A binder to this site on N-(5'-phosphoribosyl)anthranilate isomerase from Companilactobacillus has to grip a surface made largely of loops. Glycines expose backbone with little side chain to hold, while charged and polar groups must give up water to meet a partner. All outcomes here are computational estimates from predicted structures, and none has been measured.

Target sequence: MTKIKICGLMTLDDIRAVNTAKPDLAGFIFAGGRHHLELDQALKMRQALDPAIPSVGVFVNAPINEMLKTYRSGAISMIQLHGSEEEGTVTTLQKNNIPIINVFKPNQLNPDTKADYIMLDSGTGNGKPVDWTKLQITTDKPLIIAGALDINNIKQAIKTTKPTIVDLSRGVETEGIKDPQKIIDIVKLVHSI

Starting minibinder: MSLSKEEFEKLSSFDGYVSMKEYELDIIVRAFLKEVYEIIGDFEEYDKVKKAAYRIMDRLVKQ

A model of the two together, with the target as the first chain:
């Protein structure tokens, strides 16, 4: 059964939608971008989020102490490194018993990463997905695929890459805002495959 | 402040910026929302402002 992460949650309404849909992971973004959260916001959202749903903190080249502070606050239970972080950062965070997702472009995968999960971010920055049929992925680590995934392409992406987890953000939004019905529908679809 | 092309592409890929125009507008929106955050003490009211700002930005980018 493929698991699903809904990322880029910005509001308590988004949390209510996630609590209804029950994805396997929820993403809180602390990096720049439209989905950016201040720590106080993330704490309020964590308090409202179903305790059974782990929250993943997403960072881009953040100082280790900032990531540790965020983890120790209780806002998140996993860290996703989405920048150019070195393996020393991965192992330092892991020494604090923090599960780590390390993100790569498909053609830049480091098979020797010590991270607990590998994410392949196949997006191009223009909203178009990359052709998953061209990916040759060989890893014993749990695989997460991301990048412009939505209701129209997710089934083919899962069948082609057979990931452990699929990750969505803008693919469940309408007019730049998370759409509760899209979240419910995509979670139901992915869990039925 | 400038990002490397690789850093911008990684951030843009995950957050889904479709253009440099959208990225530049988001910088302005995030600066505005930070000031509003310091003023509004109620998360529900802040959430309403945040949703309105991103809805407007989305419409401007699509024009």
């Amino acid at each position: 059964m493929t698991k699903i992460k809904i990322c880029g949650l910005m509001t308590l309404d988004d949390i209510r939608a996630v609590n209804t849909a029950k994805p396997d992971l929820a993403g809180f973004i602390f990096a720049g971008g439209r989905h950016h959260l201040e720590l106080d916001q993330a704490l309020k959202m964590r308090q409202a989020l179903d305790p059974a749903i782990p929250s993943v903190g997403v960072f881009v080249n953040a100082p280790i102490n900032e990531m540790l502070k965020t983890y120790r606050s209780g806002a998140i239970s996993m860290i996703q490194l989405h920048g150019s972080e070195e393996e020393g950062t991965v192992t330092t965070l892991q020494k604090n018993n923090i599960p780590i997702i390390n993100v790569f472009k498909p053609n830049q995968l480091n098979p020797d990463t010590k991270a607990d999960y590998i994410m392949l971010d196949s997006g191009t920055g223009n909203g178009k997905p990359v052709d998953w049929t061209k990916l040759q992925i060989t890893t014993d680590k749990p695989l997460i695929i991301a990048g412009a995934l939505d209701i129209n392409n997710i089934k083919q992406a899962i069948k082609t890459t057979k990931p452990t987890i699929v990750d969505l953000s803008r693919g469940v939004e309408t007019e730049g805002i998370k759409d509760p019905q899209k979240i419910i529908d995509i979670v139901k679809l992915v869990h039925s495959i | 402040m400038s990002l490397s092309k690789e850093e911008f592409e990684k951030l843009s890929s995950f957050d889904g910026y479709v253009s440099m125009k959208e990225y530049e507008l988001d910088i302005i929106v995030r600066a505005f929302l930070k000031e509003v955050y310091e003023i509004i003490g109620d998360f529900e009211e802040y959430d309403k402002v945040k949703k309105a700002a991103y809805r407007i930005m989305d419409r401007l980018v699509k024009q």

Each trial makes one or more swaps in the working design, the best binder so far, and is compared with it.

## Trial 1: position 37

What does Y37R do in the binder's second helix, where Tyr37 rests against the target's Gln41? The swap is predicted to be beneficial and enters the working design. Arg37 forms a salt bridge with the target's Asp40, so the likely gain is a long, positive side chain reaching an acid that tyrosine left unpaired.

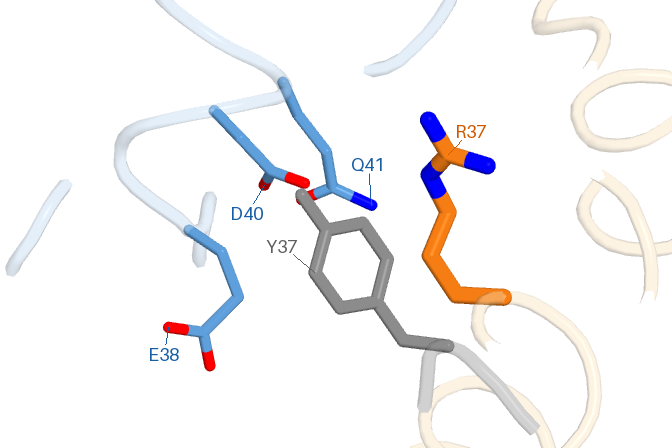
Y37R near the target's Glu38, Asp40 and Gln41, with the old side chain gray, the new one orange and target residues blue. Only one of the repeated predictions is pictured each time, with dashes for its possible hydrogen bonds; the text follows the consensus of the predictions, so the two can differ.

## Trial 2: positions 51 and 54

How do K51L and Y54W fare in the third helix? Lys51 pairs with the target's Asp13 and touches Ile177, while Tyr54 lies against its Met10 and Arg34.

Together they are predicted to be beneficial, and both stay. The binder shifts, setting Leu51 against the target's Thr11 and Ile177, and Trp54 against Gly33 and Arg34. The binder's Asp58 also pairs with that arginine. Broader nonpolar contact may outweigh the lost salt bridge, though neither swap can be credited alone.

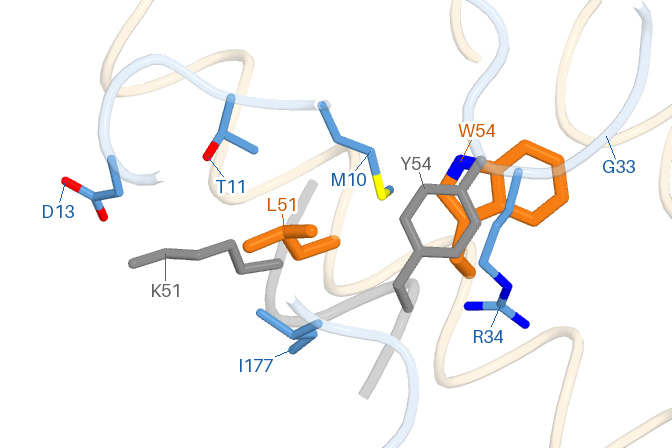
K51L and Y54W with the target's Met10, Thr11, Asp13, Gly33, Arg34 and Ile177.

## Trial 3: positions 13, 20 and 38

What follows from S13D, M20D and E38K? The binder's loop residue Ser13 touches the target's Gly32, while Met20 and Glu38 in the second helix have no lasting partner.

The prediction is beneficial, and all three are carried forward. Asp13 only grazes the target's Gly125, and Asp20 and Lys38 make no stable contact, so local chemistry explains little. Repositioning may matter more: the binder's Leu3 and Glu7 now reach the target's Val60.

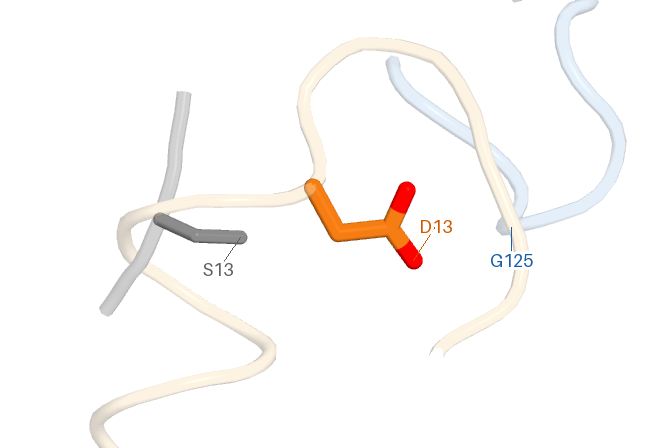
S13D near the target's Gly125, with the old binder laid onto the new pose.

## Trial 4: positions 13 and 58

What if D13S and D58S replace two binder acids? Asp13 brushes the target's Gly125, and Asp58, in the third helix, pairs with its Arg34.

This pair is predicted to be deleterious and is dropped. Ser13 makes only faint contacts and Ser58 none that last. The binder moves, taking Leu3 and Glu7 off the target's Val60. That loss or the missing salt bridge could be responsible.

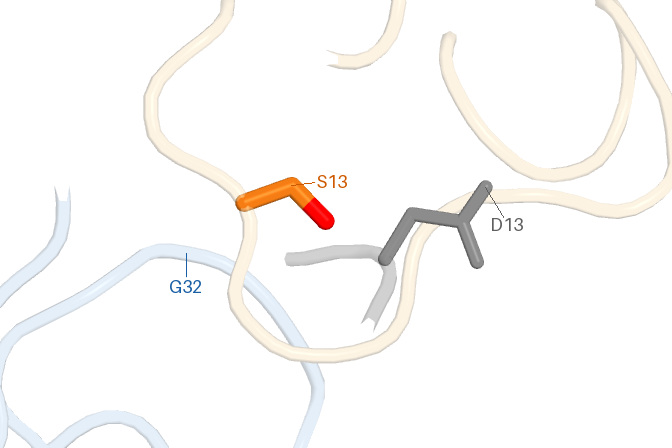
D13S near the target's Gly32, with the old binder laid onto the new pose.

## Trial 5: positions 14 and 55

Where do F14N and R55K lead? The binder's loop residue Phe14 sits against the target's His82, Asp121 and Ala146, and Arg55 in the third helix skims its Ile177.

They are predicted to be beneficial and join the working design. Asn14 lightly touches the target's Gly125, Asn126 and Arg170, while Lys55 has no regular partner. Elsewhere, the binder's Phe8 meets the target's Gly33, Lys10 hydrogen-bonds to Ser84, and Asp13 leans on Arg170. Removing a bulky ring may let these neighbors settle, but the swaps are not separated.

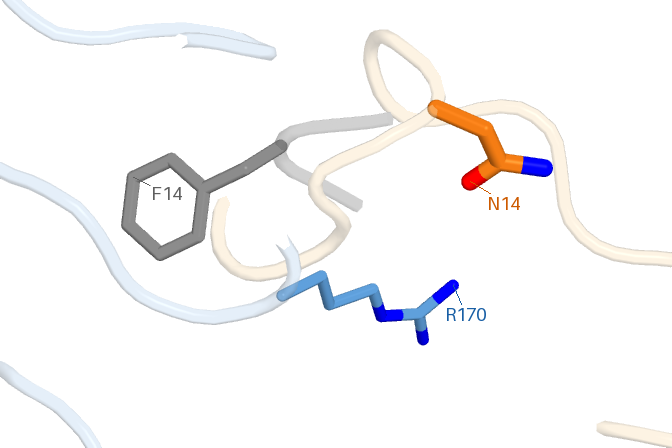
F14N near the target's Arg170, with the old binder laid onto the new pose.

## Trial 6: position 8

What is the effect of F8G in the first helix, where Phe8 covers the target's Gly33? It is predicted to be deleterious, so Phe8 stays. Gly8 holds no contact, the binder shifts, and its Leu3 and Glu7 leave the target's Val60. The ring probably helps seat this helix, which glycine may also make more flexible.

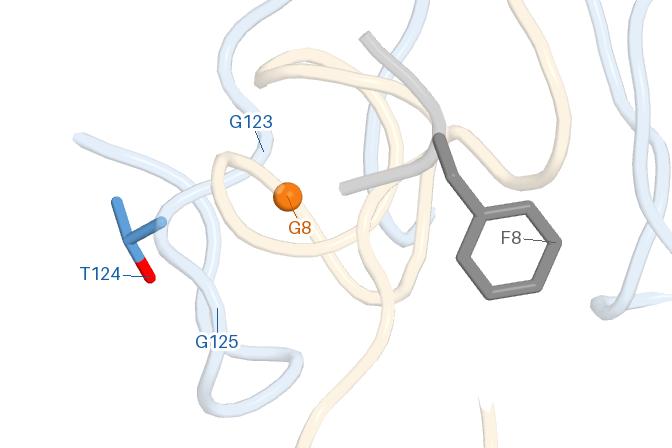
F8G with the target's Gly123, Thr124 and Gly125, the old binder laid onto the new pose.

## Trial 7: positions 10 and 14

Do K10S and N14D make a difference? In the first helix, Lys10 touches the target's Gly83 and hydrogen-bonds to Ser84 and, through its own backbone, His82. The binder's Asn14 has only glancing contacts.

The pair is predicted to be neutral and is not adopted. Ser10 keeps the bond to His82, and Asp14 grazes the target's Gly123 and Arg170. The lysine side chain may be dispensable, unless the swaps offset each other.

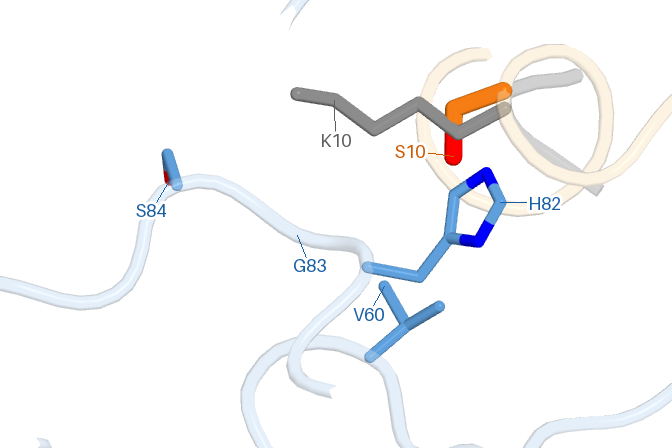
K10S beside the target's Val60, His82, Gly83 and Ser84.

## Trial 8: positions 26, 43 and 55

How does the binder respond to D26E, F43D and K55R? Asp26 in the second helix touches the target's Gly33. In the third, Phe43 lies across the target's Asp40, Gln41 and Lys44, and Lys55 has no partner.

A deleterious effect is predicted, and the set is discarded. Glu26 adds a hydrogen bond to Gly33's backbone and Arg55 brushes the target's Ile177, but Asp43 touches only its Leu12 and Lys44. Trading a broad ring for a small acid near Asp40 is a plausible cost.

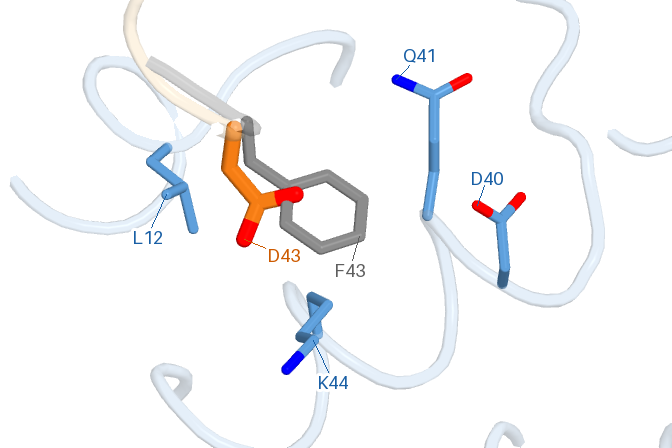
F43D among the target's Leu12, Asp40, Gln41 and Lys44.

## Trial 9: positions 11, 14 and 51

What comes of L11I, N14V and L51R? Leu11 in the first helix nestles against the target's Ala31, Gly32 and Val60. Asn14 skims the target's loops, and Leu51 contacts its Thr11 and Ile177.

The combination is predicted to be deleterious and is left behind. Arg51 keeps leucine's partners and adds a salt bridge to the target's Asp13, while Val14 meets its Arg170. Ile11, however, touches His82 instead of leucine's partners, suggesting that its branching fits the patch poorly.

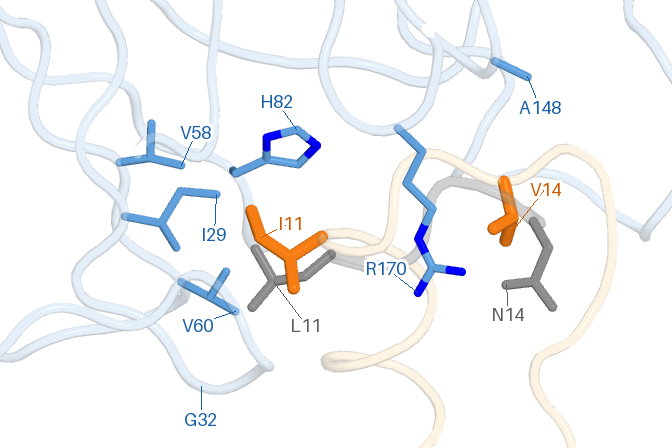
L11I and N14V with the target's Ile29, Gly32, Val58, Val60, His82, Ala148 and Arg170.

## Trial 10: positions 8, 11 and 44

What happens with F8R, L11H and E44P? Phe8 and Leu11 cover the target's Ala31 to Gly33 and Val60. Glu44, in the third helix, touches the target's Leu12 and pairs with Arg16, though close to its like-charged Asp13.

These swaps are predicted to be deleterious, and none is kept. The binder shifts, Arg8 and Pro44 lack stable contacts, and His11 hardly reaches Val60. Lost packing, the missing salt bridge and proline's strain on a helix could each contribute.

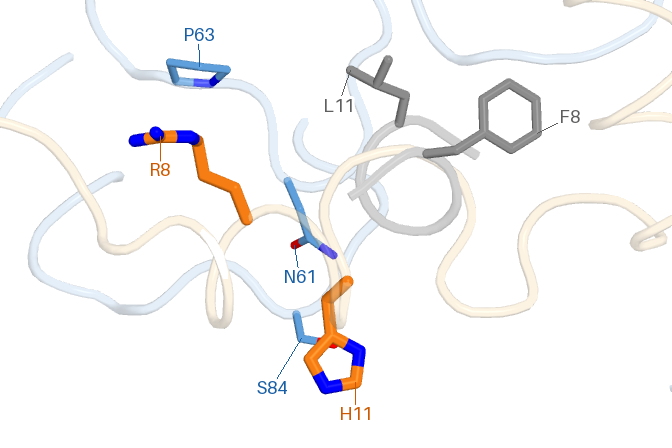
F8R and L11H with the target's Asn61, Pro63 and Ser84, the old binder laid onto the new pose.

## Trial 11: positions 7 and 51

How do E7Q and L51T compare with the working design? Glu7 in the first helix touches the target's Val60 and hydrogen-bonds to Asn61, while Leu51 spans its Thr11 and Ile177.

They come out as deleterious in the prediction and are set aside. Gln7 retains only Val60, and Thr51 only Ile177. Either the lost hydrogen bond or threonine's shorter reach might account for this.

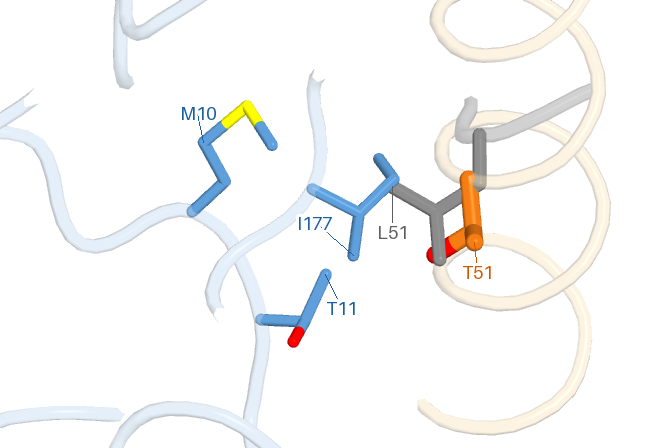
L51T beside the target's Met10, Thr11 and Ile177.

## Trial 12: positions 13 and 26

What do D13N and D26G bring? The binder's Asp13 rests on the target's Arg170 and hydrogen-bonds to its backbone, while Asp26 touches the target's Gly33.

The predicted effect is deleterious, so both aspartates remain. Asn13 still meets Arg170 and adds the target's Arg34, but Gly26 loses contact, and the binder's Leu3 leaves the target's Ala31 and Val60. Less negative charge near the arginines, or a looser second helix, may be the cause.

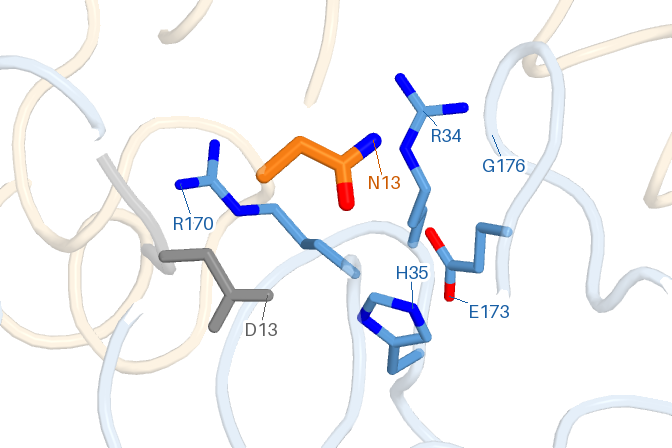
D13N with the target's Arg34, His35, Arg170, Glu173 and Gly176, the old binder laid onto the new pose.

## Trial 13: positions 14 and 43

What results from N14A and F43P? Asn14 brushes the target's Gly125, Asn126 and Arg170, and Phe43 covers its Asp40, Gln41 and Lys44.

The pair is predicted to be strongly deleterious and is rejected. Ala14 just reaches Gly125, and Pro43 touches only the target's Leu12 and Lys44. Proline removes the ring and may distort the third helix, making it the likelier cause, although it is not tested alone.

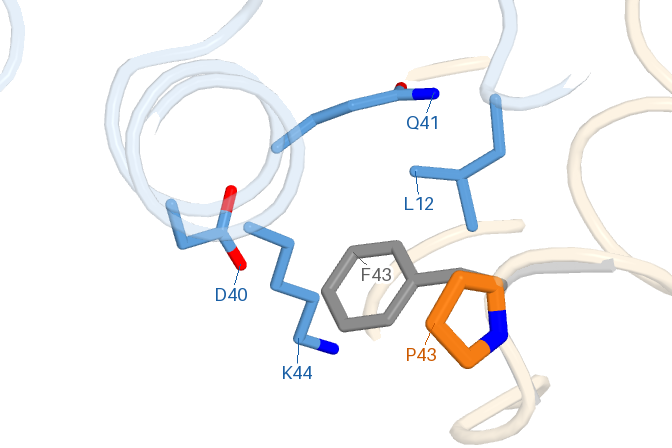
F43P among the target's Leu12, Asp40, Gln41 and Lys44.

## Trial 14: position 47

What does D47S change in the third helix, where Asp47 touches the target's Thr11 and hydrogen-bonds to the backbone of Leu12? The swap is predicted to be deleterious, and Asp47 stays. Ser47 still meets Thr11 but loses the bond, and the binder's Lys50 loses its own to the target's Met10 backbone. Serine is probably too short to anchor this stretch.

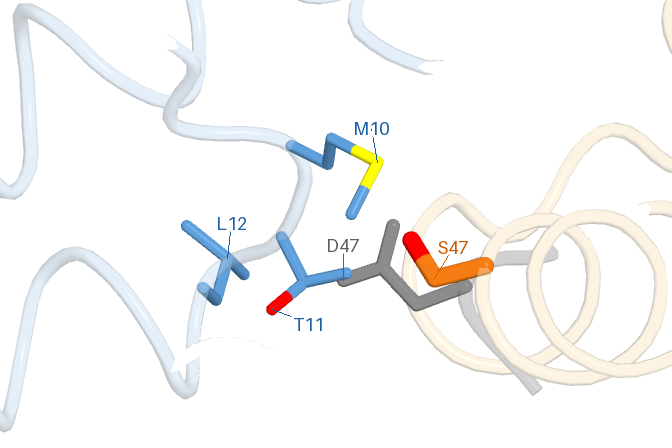
D47S beside the target's Met10, Thr11 and Leu12.

## Trial 15: positions 1, 15 and 43

How do M1Q, D15S and F43Y play out? The binder's terminal Met1 has no lasting contact. Its loop residue Asp15 pairs with the target's Lys105 and lies along Gly123 to Gly125, while Phe43 covers the target's Asp40, Gln41 and Lys44.

The set is predicted to be neutral, leaving the working design unchanged. Gln1 hydrogen-bonds to the backbone of the target's Asn61, Ser15 gives up the salt bridge, and Tyr43 keeps Gln41 and Lys44. Gains and losses may cancel, with tyrosine preserving most of the ring's role.

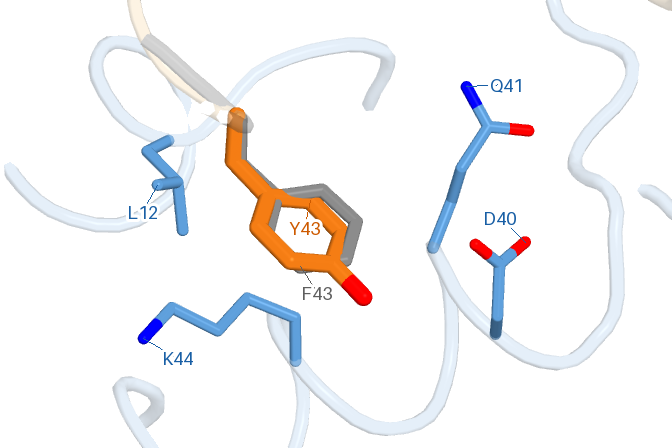
F43Y among the target's Leu12, Asp40, Gln41 and Lys44.

## The resulting design

The best design is the one from trial 5, carrying S13D, F14N, M20D, Y37R, E38K, K51L, Y54W and R55K. It is predicted to bind far better than the start, with a confidently modelled interface.

Final sequence: MSLSKEEFEKLSDNDGYVSDKEYELDIIVRAFLKEVRKIIGDFEEYDKVKLAAWKIMDRLVKQ

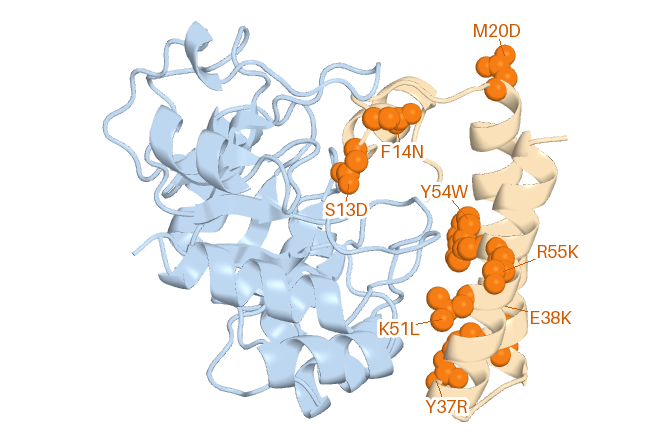
The whole final complex, with the target pale blue, the binder pale orange and side chains that differ from the start as orange spheres.

## What this target wants

The predictions favor a binder that combines nonpolar cover with well-placed polar anchors. Single swaps give the clearest support to three binder residues: Arg37 pairing with the target's Asp40, Phe8 covering Gly33, and Asp47 bonding to the Leu12 backbone.

Grouped swaps suggest, less certainly, leucine at binder position 11 against the target's Ala31, Gly32 and Val60, an aromatic ring at 43 over Gln41 and Lys44, leucine at 51 against Thr11 and Ile177, and tryptophan at 54 over Gly33 and Arg34. They also favor acids at 13, 44 and 58, facing the target's Arg170, Arg16 and Arg34 respectively, and a small polar residue at 14.

The predictions argue against glycine or proline at helical contact positions, and against shortening side chains that anchor the binder. An added salt bridge or hydrogen bond is no guarantee of improvement when packing is lost elsewhere.